Designing an antibody Fv against a putative quinol monooxygenase from Vibrio

Target sequence: MTTKTVVARIYANSKHTKLVEKSLQKLSQKVLNKEPGVLEYRLHRDSEIPNLYVMIESYENEEAFQHHLNTEHLKIFQKEIEGKLEELSWRELTPV

Starting Fv, numbered sequentially along each chain: VH: QVQLQQPGAELVKPGASVKLSCKASGYTFTGYIFHWVKQRPGRGLEWIGRIDTTTGSTKYNEKFKSKATLTVDKPSSTAYMQLSSLTSEDSAVYYCAREPSDDLDDDLYWGQGTTLTVSS VL: QAVVTQESALTTSPGETVTLTCRSSTGAVDTYMLANWVQEKPDHLFTGLIGGDLTRVPGVPARFSGSLIGDKAALTITGAQTEDEAIYFCALEYMLTMVFGGGTKLTVL

Predicted complex (target, then binder):
């Protein structure tokens, strides 16, 4: 049991790609270095689709994930990118 | 005004344990990470470990995992480090330093240090 | 186990720009790491200069700046002053773990 794996897709508006990327990098830095129970939090750019970013996330358990969702740095990130995305989606994955 | 108060000196005997304190004032104690750092002459700075004042979560340098125990006391706004089985190698200045646990600000504020002397 | 390496000593003159560097044995210092800079003055007086996000700690003079240059973290003092003579440590944080460099003794002549 028990790791929580998440893949998030962040499709930036073309006018705001640099800002969105910078905000995602800042978020990654805070998540990795401030949050207990984070196993992976790494930013990727899609190889084919412009302005699409993918965050690959792993947490020890549900508690670590819920802590992440309630951090102030995540709220600040959400405010920074408000209105600057075409799409934001995520999928929770179960290890095999 | 953020202040981290540490006793100036402690004198203890080999084989004993000591509990060093770091009392915080001038801000709300929870929501911060406290680091503990060892300094010996000619040896630079060694990170011992950290404790999250909100969750109690700890992380230790492997070198110090069997030596140091970090705790917090929220009512007194005090972080503690207990050092066990003291030897002369533990004689050093020990600092606490704090940073926010989930703020954009990553500023470290340092205590003045406690000089620990382990002597028979 | 990571080893963080800094210049052991640097000499500069008042008014000159000097850059101190901080390298990790595990690879490049990148945007996933926090890189802190701390000044030690006589009698073990430690003052934070640059926070892990590479911004100045409040109250620190504007001549101090933090950055990433190539594979290293850097502390730049633009227009060094005689009171800047001190030992400067970098501290690298990654995944809740912190490692200090050996410190750079800066002499201002």
């Amino acid at each position: 049991m028990t790791t929580k794996t998440v893949v998030a897709r962040i499709y930036a508006n073309s006018k705001h790609t640099k800002l969105v990327e910078k905000s995602l990098q800042k978020l990654s830095q805070k998540v990795l270095n401030k949050e207990p129970g984070v196993l992976e939090y790494r930013l990727h750019r899609d190889s084919e689709i412009p302005n699409l970013y993918v965050m690959i996330e792993s947490y020890e358990n549900e508690e670590a994930f819920q802590h992440h969702l309630n951090t102030e740095h995540l709220k600040i990130f959400q405010k920074e990118i408000e209105g600057k995305l075409e799409e934001l989606s995520w999928r929770e994955l179960t290890p095999v | 005004q953020v202040q981290l108060q540490q006793p100036g000196a402690e004198l203890v005997k080999p084989g004993a344990s000591v509990k060093l304190s770091c009392k915080a004032s001038g801000y709300t104690f929870t929501g911060y990470i406290f680091h503990w750092v060892k300094q010996r002459p000619g040896r630079g700075l060694e990170w011992i470990g950290r404790i999250d004042t909100t969750t109690g979560s700890t992380k230790y340098n492997e070198k110090f995992k069997s030596k140091a125990t970090l705790t917090v006391d929220k009512p007194s706004s005090t972080a503690y480090m207990q050092l066990s089985s003291l030897t002369s190698e533990d004689s050093a200045v020990y600092y606490c330093a704090r940073e926010p646990s989930d703020d954009l600000d990553d500023d470290l504020y340092w205590g003045q240090g406690t000089t620990l002397t382990v002597s028979s | 186990q990571a080893v963080v390496t800094q210049e052991s000593a640097l000499t500069t003159s008042p008014g000159e720009t000097v850059t101190l560097t901080c390298r990790s044995s595990t690879g490049a210092v990148d945007t996933y790491m926090l890189a802190n800079w701390v000044q030690e003055k006589p009698d073990h007086l430690f003052t934070g200069l640059i926070g892990g996000d590479l911004t100045r700690v409040p109250g620190v003079p504007a001549r101090f700046s933090g950055s990433l240059i190539g594979d290293k973290a850097a502390l730049t003092i633009t227009g060094a002053q005689t009171e800047d003579e001190a030992i400067y440590f970098c501290a690298l944080e990654y995944m809740l773990t912190m490692v200090f460099g050996g410190g750079t003794k800066l002499t201002v002549l």

None of these binders has been made or tested, so every structure and every effect on binding is a computed prediction.

The first design carries VL L96R, in CDR-L3, where the leucine rests against target N33, K34, E35 and P36, the end of a helix and the following loop. My guess from the prediction is that L96R strengthens binding. The arginine keeps N33 and P36, while VH D102 gains contacts with target T71, E72 and H73. A long, polar-tipped side chain may suit this polar surface, though the gain could be indirect. This design becomes the parent.

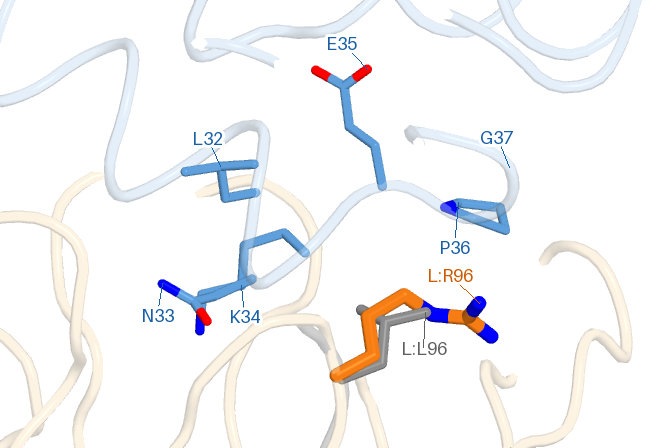
VL L96R beside target N33 to P36, with the old side chain gray, the new one orange and target residues blue. The close-ups each come from a single predicted structure, whose polar contacts are dashed; the discussion ignores those that don't recur across predictions.

The next design combines VH R50K and VL Y32S. In CDR-H2, R50 hydrogen-bonds to the backbone of target N33. In CDR-L1, Y32 lies against target S28, L32 and R42 and hydrogen-bonds to N33 and the L43 backbone. The predicted effect on binding is strongly negative, and the Fv cannot be placed reliably. Losing the ring or the arginine's reach could be responsible, and both edits are dropped.

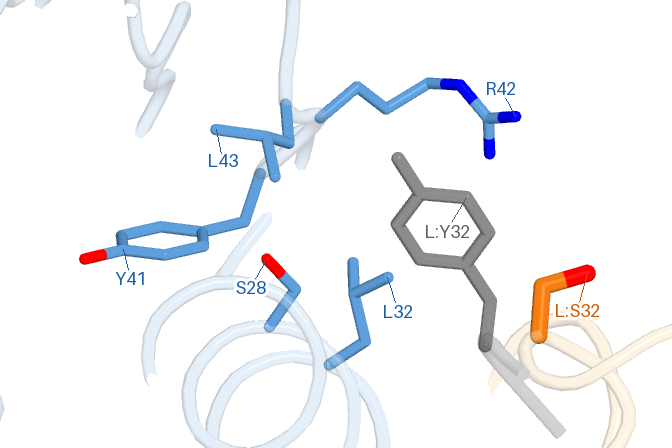
VL Y32S near target S28, L32, R42 and L43, with the variant overlaid on the parent's pose.

VH D103G removes a CDR-H3 side chain from a residue whose backbone hydrogen-bonds to target K30. The prediction flags a possible affinity loss. The glycine only grazes target K30, E72, H73 and I76, and VL Y94 loses a hydrogen bond to target R42. The loop may settle less well in this parent, which stays unchanged.

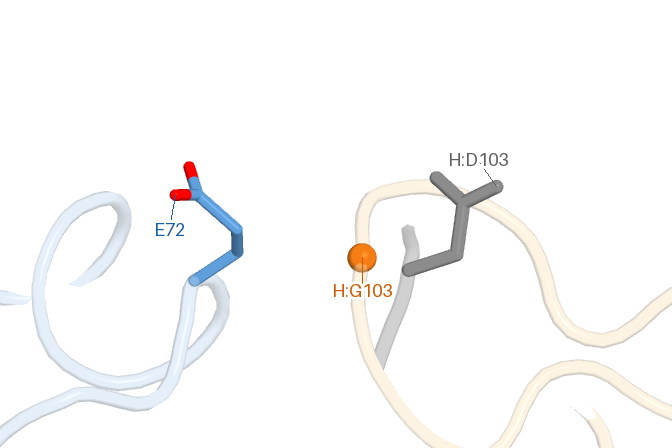
VH D103G near target E72.

VL E93Q removes a charge from a CDR-L3 residue that only brushes target N33. The variant is predicted to bind the target better. Glutamine makes the same faint contact, so the contacts do not explain the gain. The edit joins the parent.

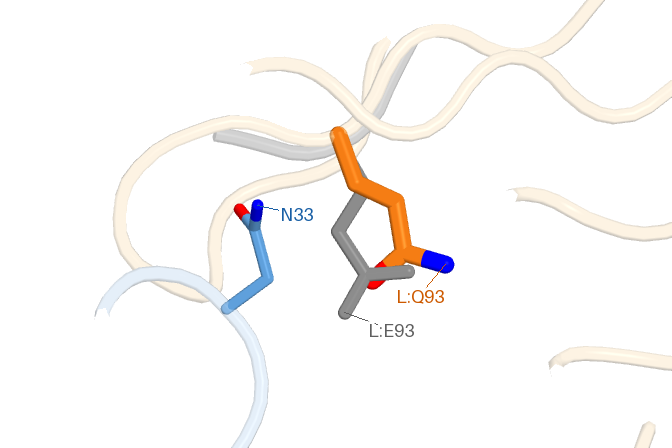
VL E93Q near target N33.

VH S57L enlarges a CDR-H2 residue that sits against target P36. Carrying it, the binder is expected to attach less firmly. Leucine still touches P36 but finds no new partner, suggesting that extra greasy bulk is unhelpful beside this loop. The serine stays.

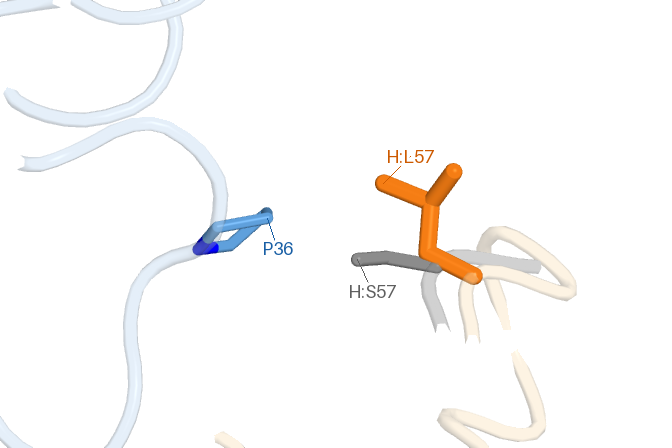
VH S57L beside target P36.

VH D103G is tried again, now in a parent containing VL Q93, with the D103 backbone still bonded to target K30. In a word, the prediction is better. The glycine backbone hydrogen-bonds to target H73, VH L104 gains packing against target K26 and K30, and the VH D105 backbone bonds to target K34. Glycine's flexibility may let the loop reseat. Since the same edit fared worse earlier, its benefit either depends on the background or is uncertain. It is carried forward.

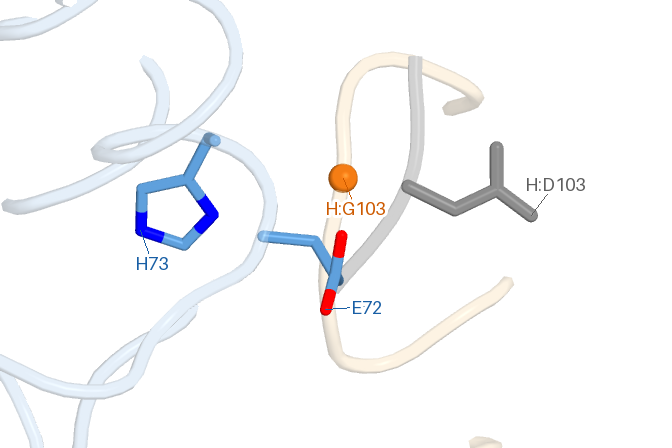
VH D103G near target E72 and H73.

VL L34R replaces a CDR-L1 leucine lying against Q29 and N33 on the target helix. Going by the model, my guess is that it weakens binding greatly. Arginine keeps both contacts but brings a positive charge close to target K30. The salt bridge from VH D106 to target K34 disappears, as does the VL M33 backbone bond to Q29. Repulsion and added size probably both contribute, and the edit is discarded.

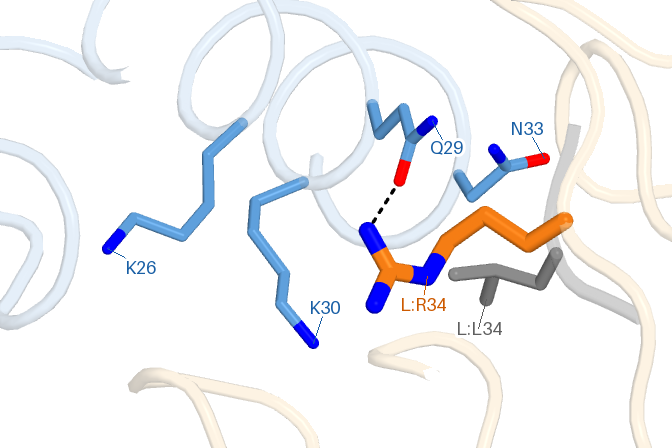
VL L34R among target K26, Q29, K30 and N33.

VH D106W comes together with VL Y32S. In CDR-H3, D106 forms salt bridges with target K30 and K34, while Y32 spans the target's helix and strand. The computed effect on binding is strongly negative. Tryptophan lies across target Q29, K30, N33 and K34 without the salt bridges, serine only skims Q29, and VH L104 loses its hold on target K26 and K30. Y32S is common to both paired designs so far, which makes it a suspect, but neither isolates it. The parent stands.

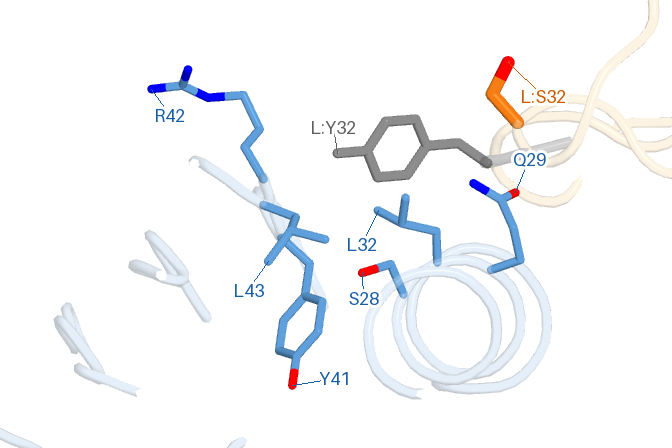
VL Y32S near target S28, Q29, L32, R42 and L43.

VL R96F puts a ring where the arginine contacts target N33 and P36. The model flags a possible large affinity loss. Phenylalanine covers target N33 through P36, as leucine did, and VL D53 gains a salt bridge to target K30. However, VH R50 loses its bond to N33, VH S57 leaves P36 and VH D102 leaves T71. A rigid ring here may push VH out of position. Arginine stays.

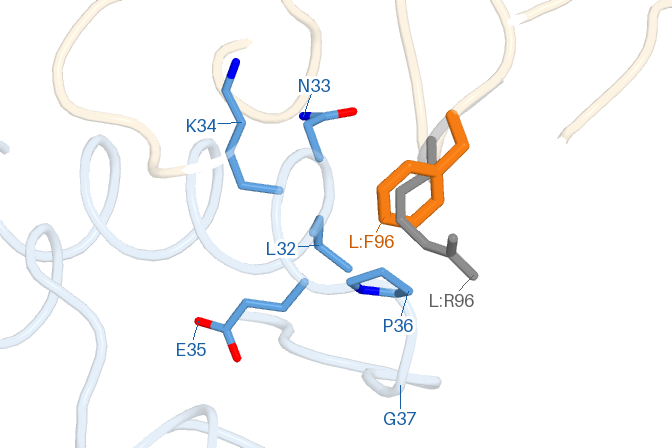
VL R96F beside target N33, K34, E35 and P36.

VL L34G removes the side chain that covers target Q29 and N33. This variant is predicted to bind far worse, and no dependable pose emerges. Glycine probably leaves a gap against the helix and may loosen CDR-L1. It is not kept.

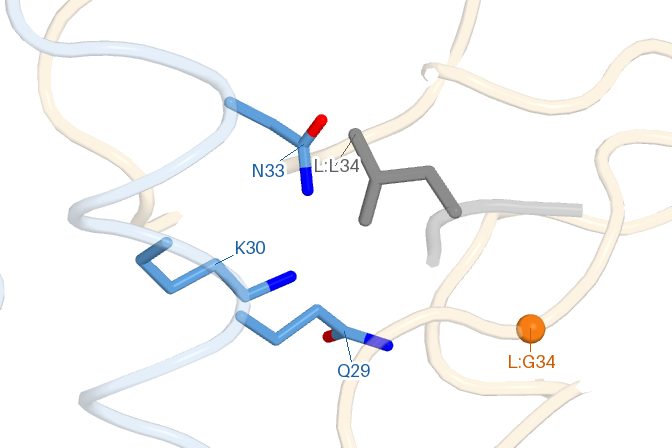
VL L34G near target Q29, K30 and N33, with the variant overlaid on the parent's pose.

VL L34F puts an aromatic ring in place of the same leucine against target Q29 and N33. With it, the binder is expected to attach much less firmly, again with no reliable pose. Hydrophobicity alone seems insufficient, and the ring may be too broad or stiff for the space. Leucine stays.

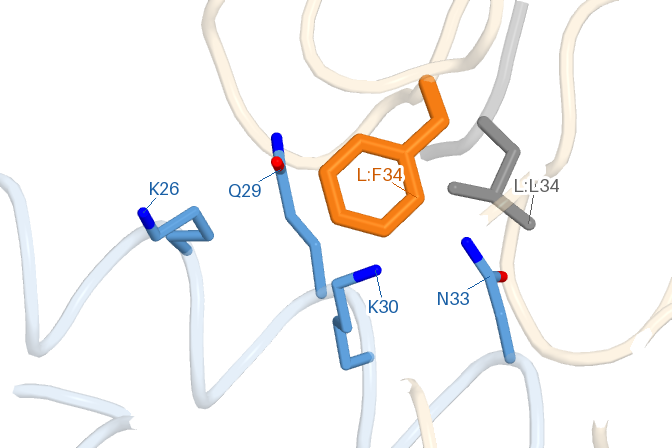
VL L34F among target K26, Q29, K30 and N33.

VL D53S changes a CDR-L2 aspartate that makes only glancing contact with target Q29 and K30. The predicted result, in short, is much worse. Serine grazes only Q29, VH L104 stops packing against K30, and VH D105 loses its backbone bond to target K34. The negative charge may help position K30 for CDR-H3, even without a steady salt bridge. The edit is dropped.

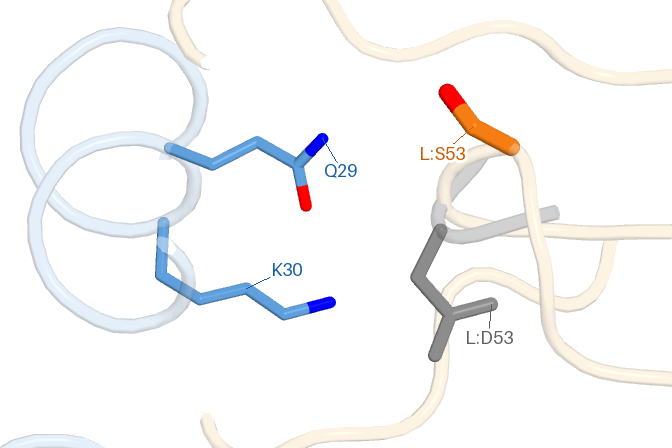
VL D53S near target Q29 and K30.

VL G52H adds a side chain next door, where glycine lightly touches target Q29. I would guess from the modelling that it weakens binding. Histidine makes no lasting contact with the target, so the contacts say little about why, though the loop may need glycine's small size or backbone freedom. Glycine is retained.

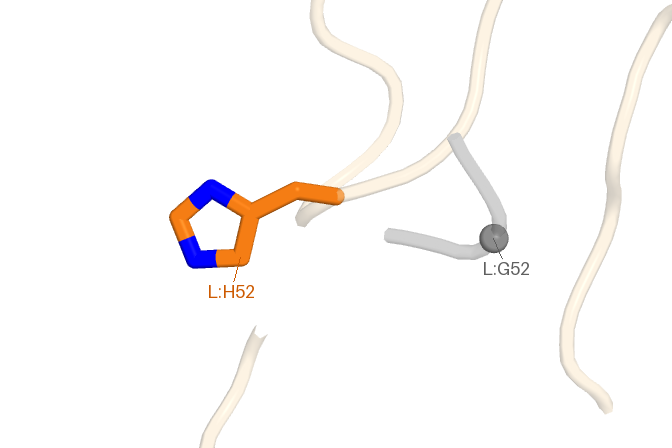
VL G52H with the parent overlaid on the new pose and no target residue close enough to draw.

VH G56D and VH D102E arrive together. G56, in CDR-H2, has no stable target contact. D102, in CDR-H3, rests on target T71 and E72 and hydrogen-bonds to E72 and H73. The predicted effect on binding is positive. D56 remains out of contact, while E102 packs against T71 and H73 and keeps the bond to the E72 backbone, despite nearing that residue's negative charge. The contacts offer no clear explanation, and neither edit can be credited alone. Both enter the parent.

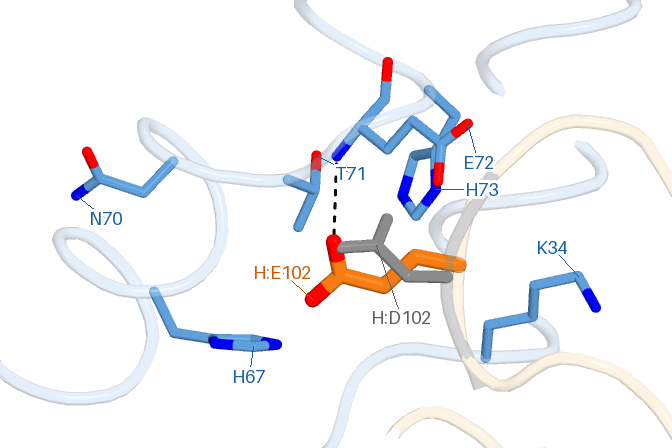
VH D102E near target T71, E72 and H73.

VL L34M again replaces the leucine against target Q29 and N33. The prediction flags it as possibly making no difference to affinity. Methionine keeps both contacts, VL T31 picks up target Q25, and VH L104 loses its backbone bond to target K30. Taken with arginine, glycine and phenylalanine, this suggests a site for a medium-sized, nonaromatic hydrophobic residue. The parent keeps leucine.

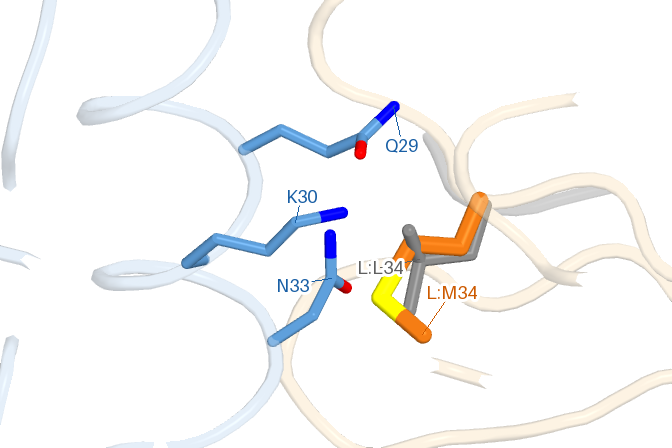
VL L34M beside target Q29, K30 and N33.

VH T55S removes a methyl group from a CDR-H2 residue resting on target P36. The variant is modelled to bind about as well. Serine scarcely reaches P36, so this packing probably contributes little. Threonine stays.

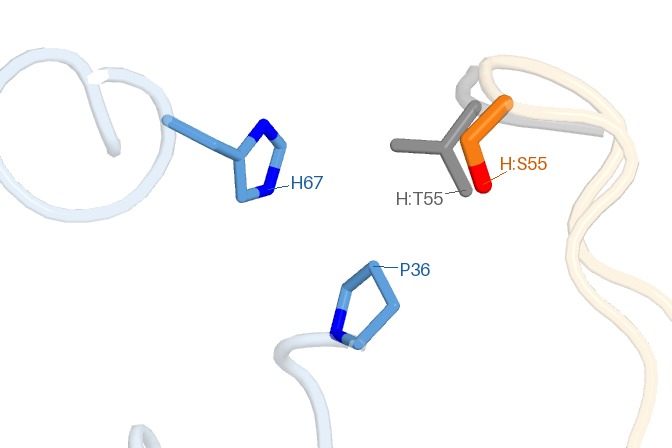
VH T55S near target P36 and H67.

VL R96K keeps the positive charge where arginine now contacts target N33, K34 and P36. Carrying lysine, the binder is predicted to attach less firmly. It hydrogen-bonds to the backbones of target L32 and E35 and packs against N33 and E35, but gives up K34 and P36. Since leucine and phenylalanine also trail arginine, the site may favor its combination of reach and a flat, polar tip over charge or bulk alone. Arginine is retained.

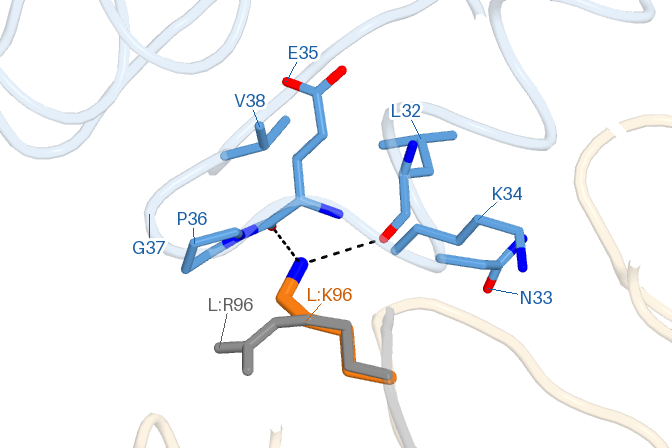
VL R96K along target L32 to P36.

VH D106S replaces the aspartate that pairs with target K30 and K34. If I had to sum up the prediction in a word, it would be neutral. Serine hydrogen-bonds to K30, and VL R96 gains a bond to the target E35 backbone. These bonds may compensate, or the salt bridges may be worth less than they appear. The parent is unchanged.

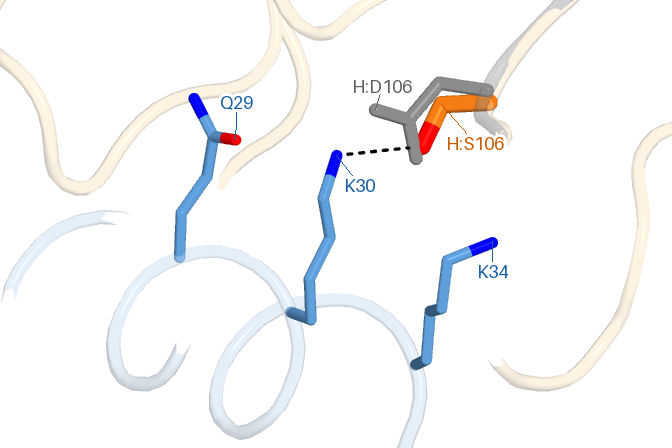
VH D106S near target Q29, K30 and K34.

The best design carries VH G56D, D102E and D103G with VL E93Q and L96R. It is predicted to bind far better than the starting Fv, with a confidently modelled interface.

Final sequence: VH: QVQLQQPGAELVKPGASVKLSCKASGYTFTGYIFHWVKQRPGRGLEWIGRIDTTTDSTKYNEKFKSKATLTVDKPSSTAYMQLSSLTSEDSAVYYCAREPSEGLDDDLYWGQGTTLTVSS VL: QAVVTQESALTTSPGETVTLTCRSSTGAVDTYMLANWVQEKPDHLFTGLIGGDLTRVPGVPARFSGSLIGDKAALTITGAQTEDEAIYFCALQYMRTMVFGGGTKLTVL

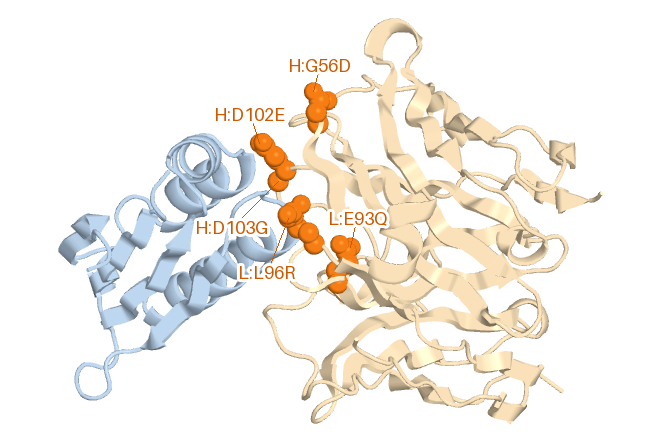
The whole final complex, with the target pale blue, the binder pale orange and side chains that differ from the start as orange spheres.

The predictions favor a binder centered on the target helix from Q29 to K34. Target N33 hydrogen-bonds with VH R50 and with the backbones of VL Y32, Y94 and M95. Beside it, the models prefer leucine or methionine at VL 34 and arginine at VL 96. VL Y32 and M95 extend the contact to the target strand, and both VL Y32 and VH R50 look worth preserving, although neither was changed alone.

Target K30 and K34 face acidic side chains and CDR-H3 backbone groups. VH E99 pairs with K34, VH L104 packs against K30 and I76, and VL D53 appears important despite its faint contact, whereas VH 106 accepts aspartate or serine. Toward target T71 to H73, the favored loop has VH E102, introduced only alongside D56, and G103, which helped only once VL Q93 was present. Around target P36, small polar residues at VH 55 and 57 suffice.

The predictions argue against arginine, glycine or phenylalanine at VL 34, phenylalanine or lysine at VL 96, histidine at VL 52, serine at VL 53 and leucine at VH 57. Several of the largest predicted losses come with broken contacts in other loops, so the models favor edits that leave the neighboring loops seated.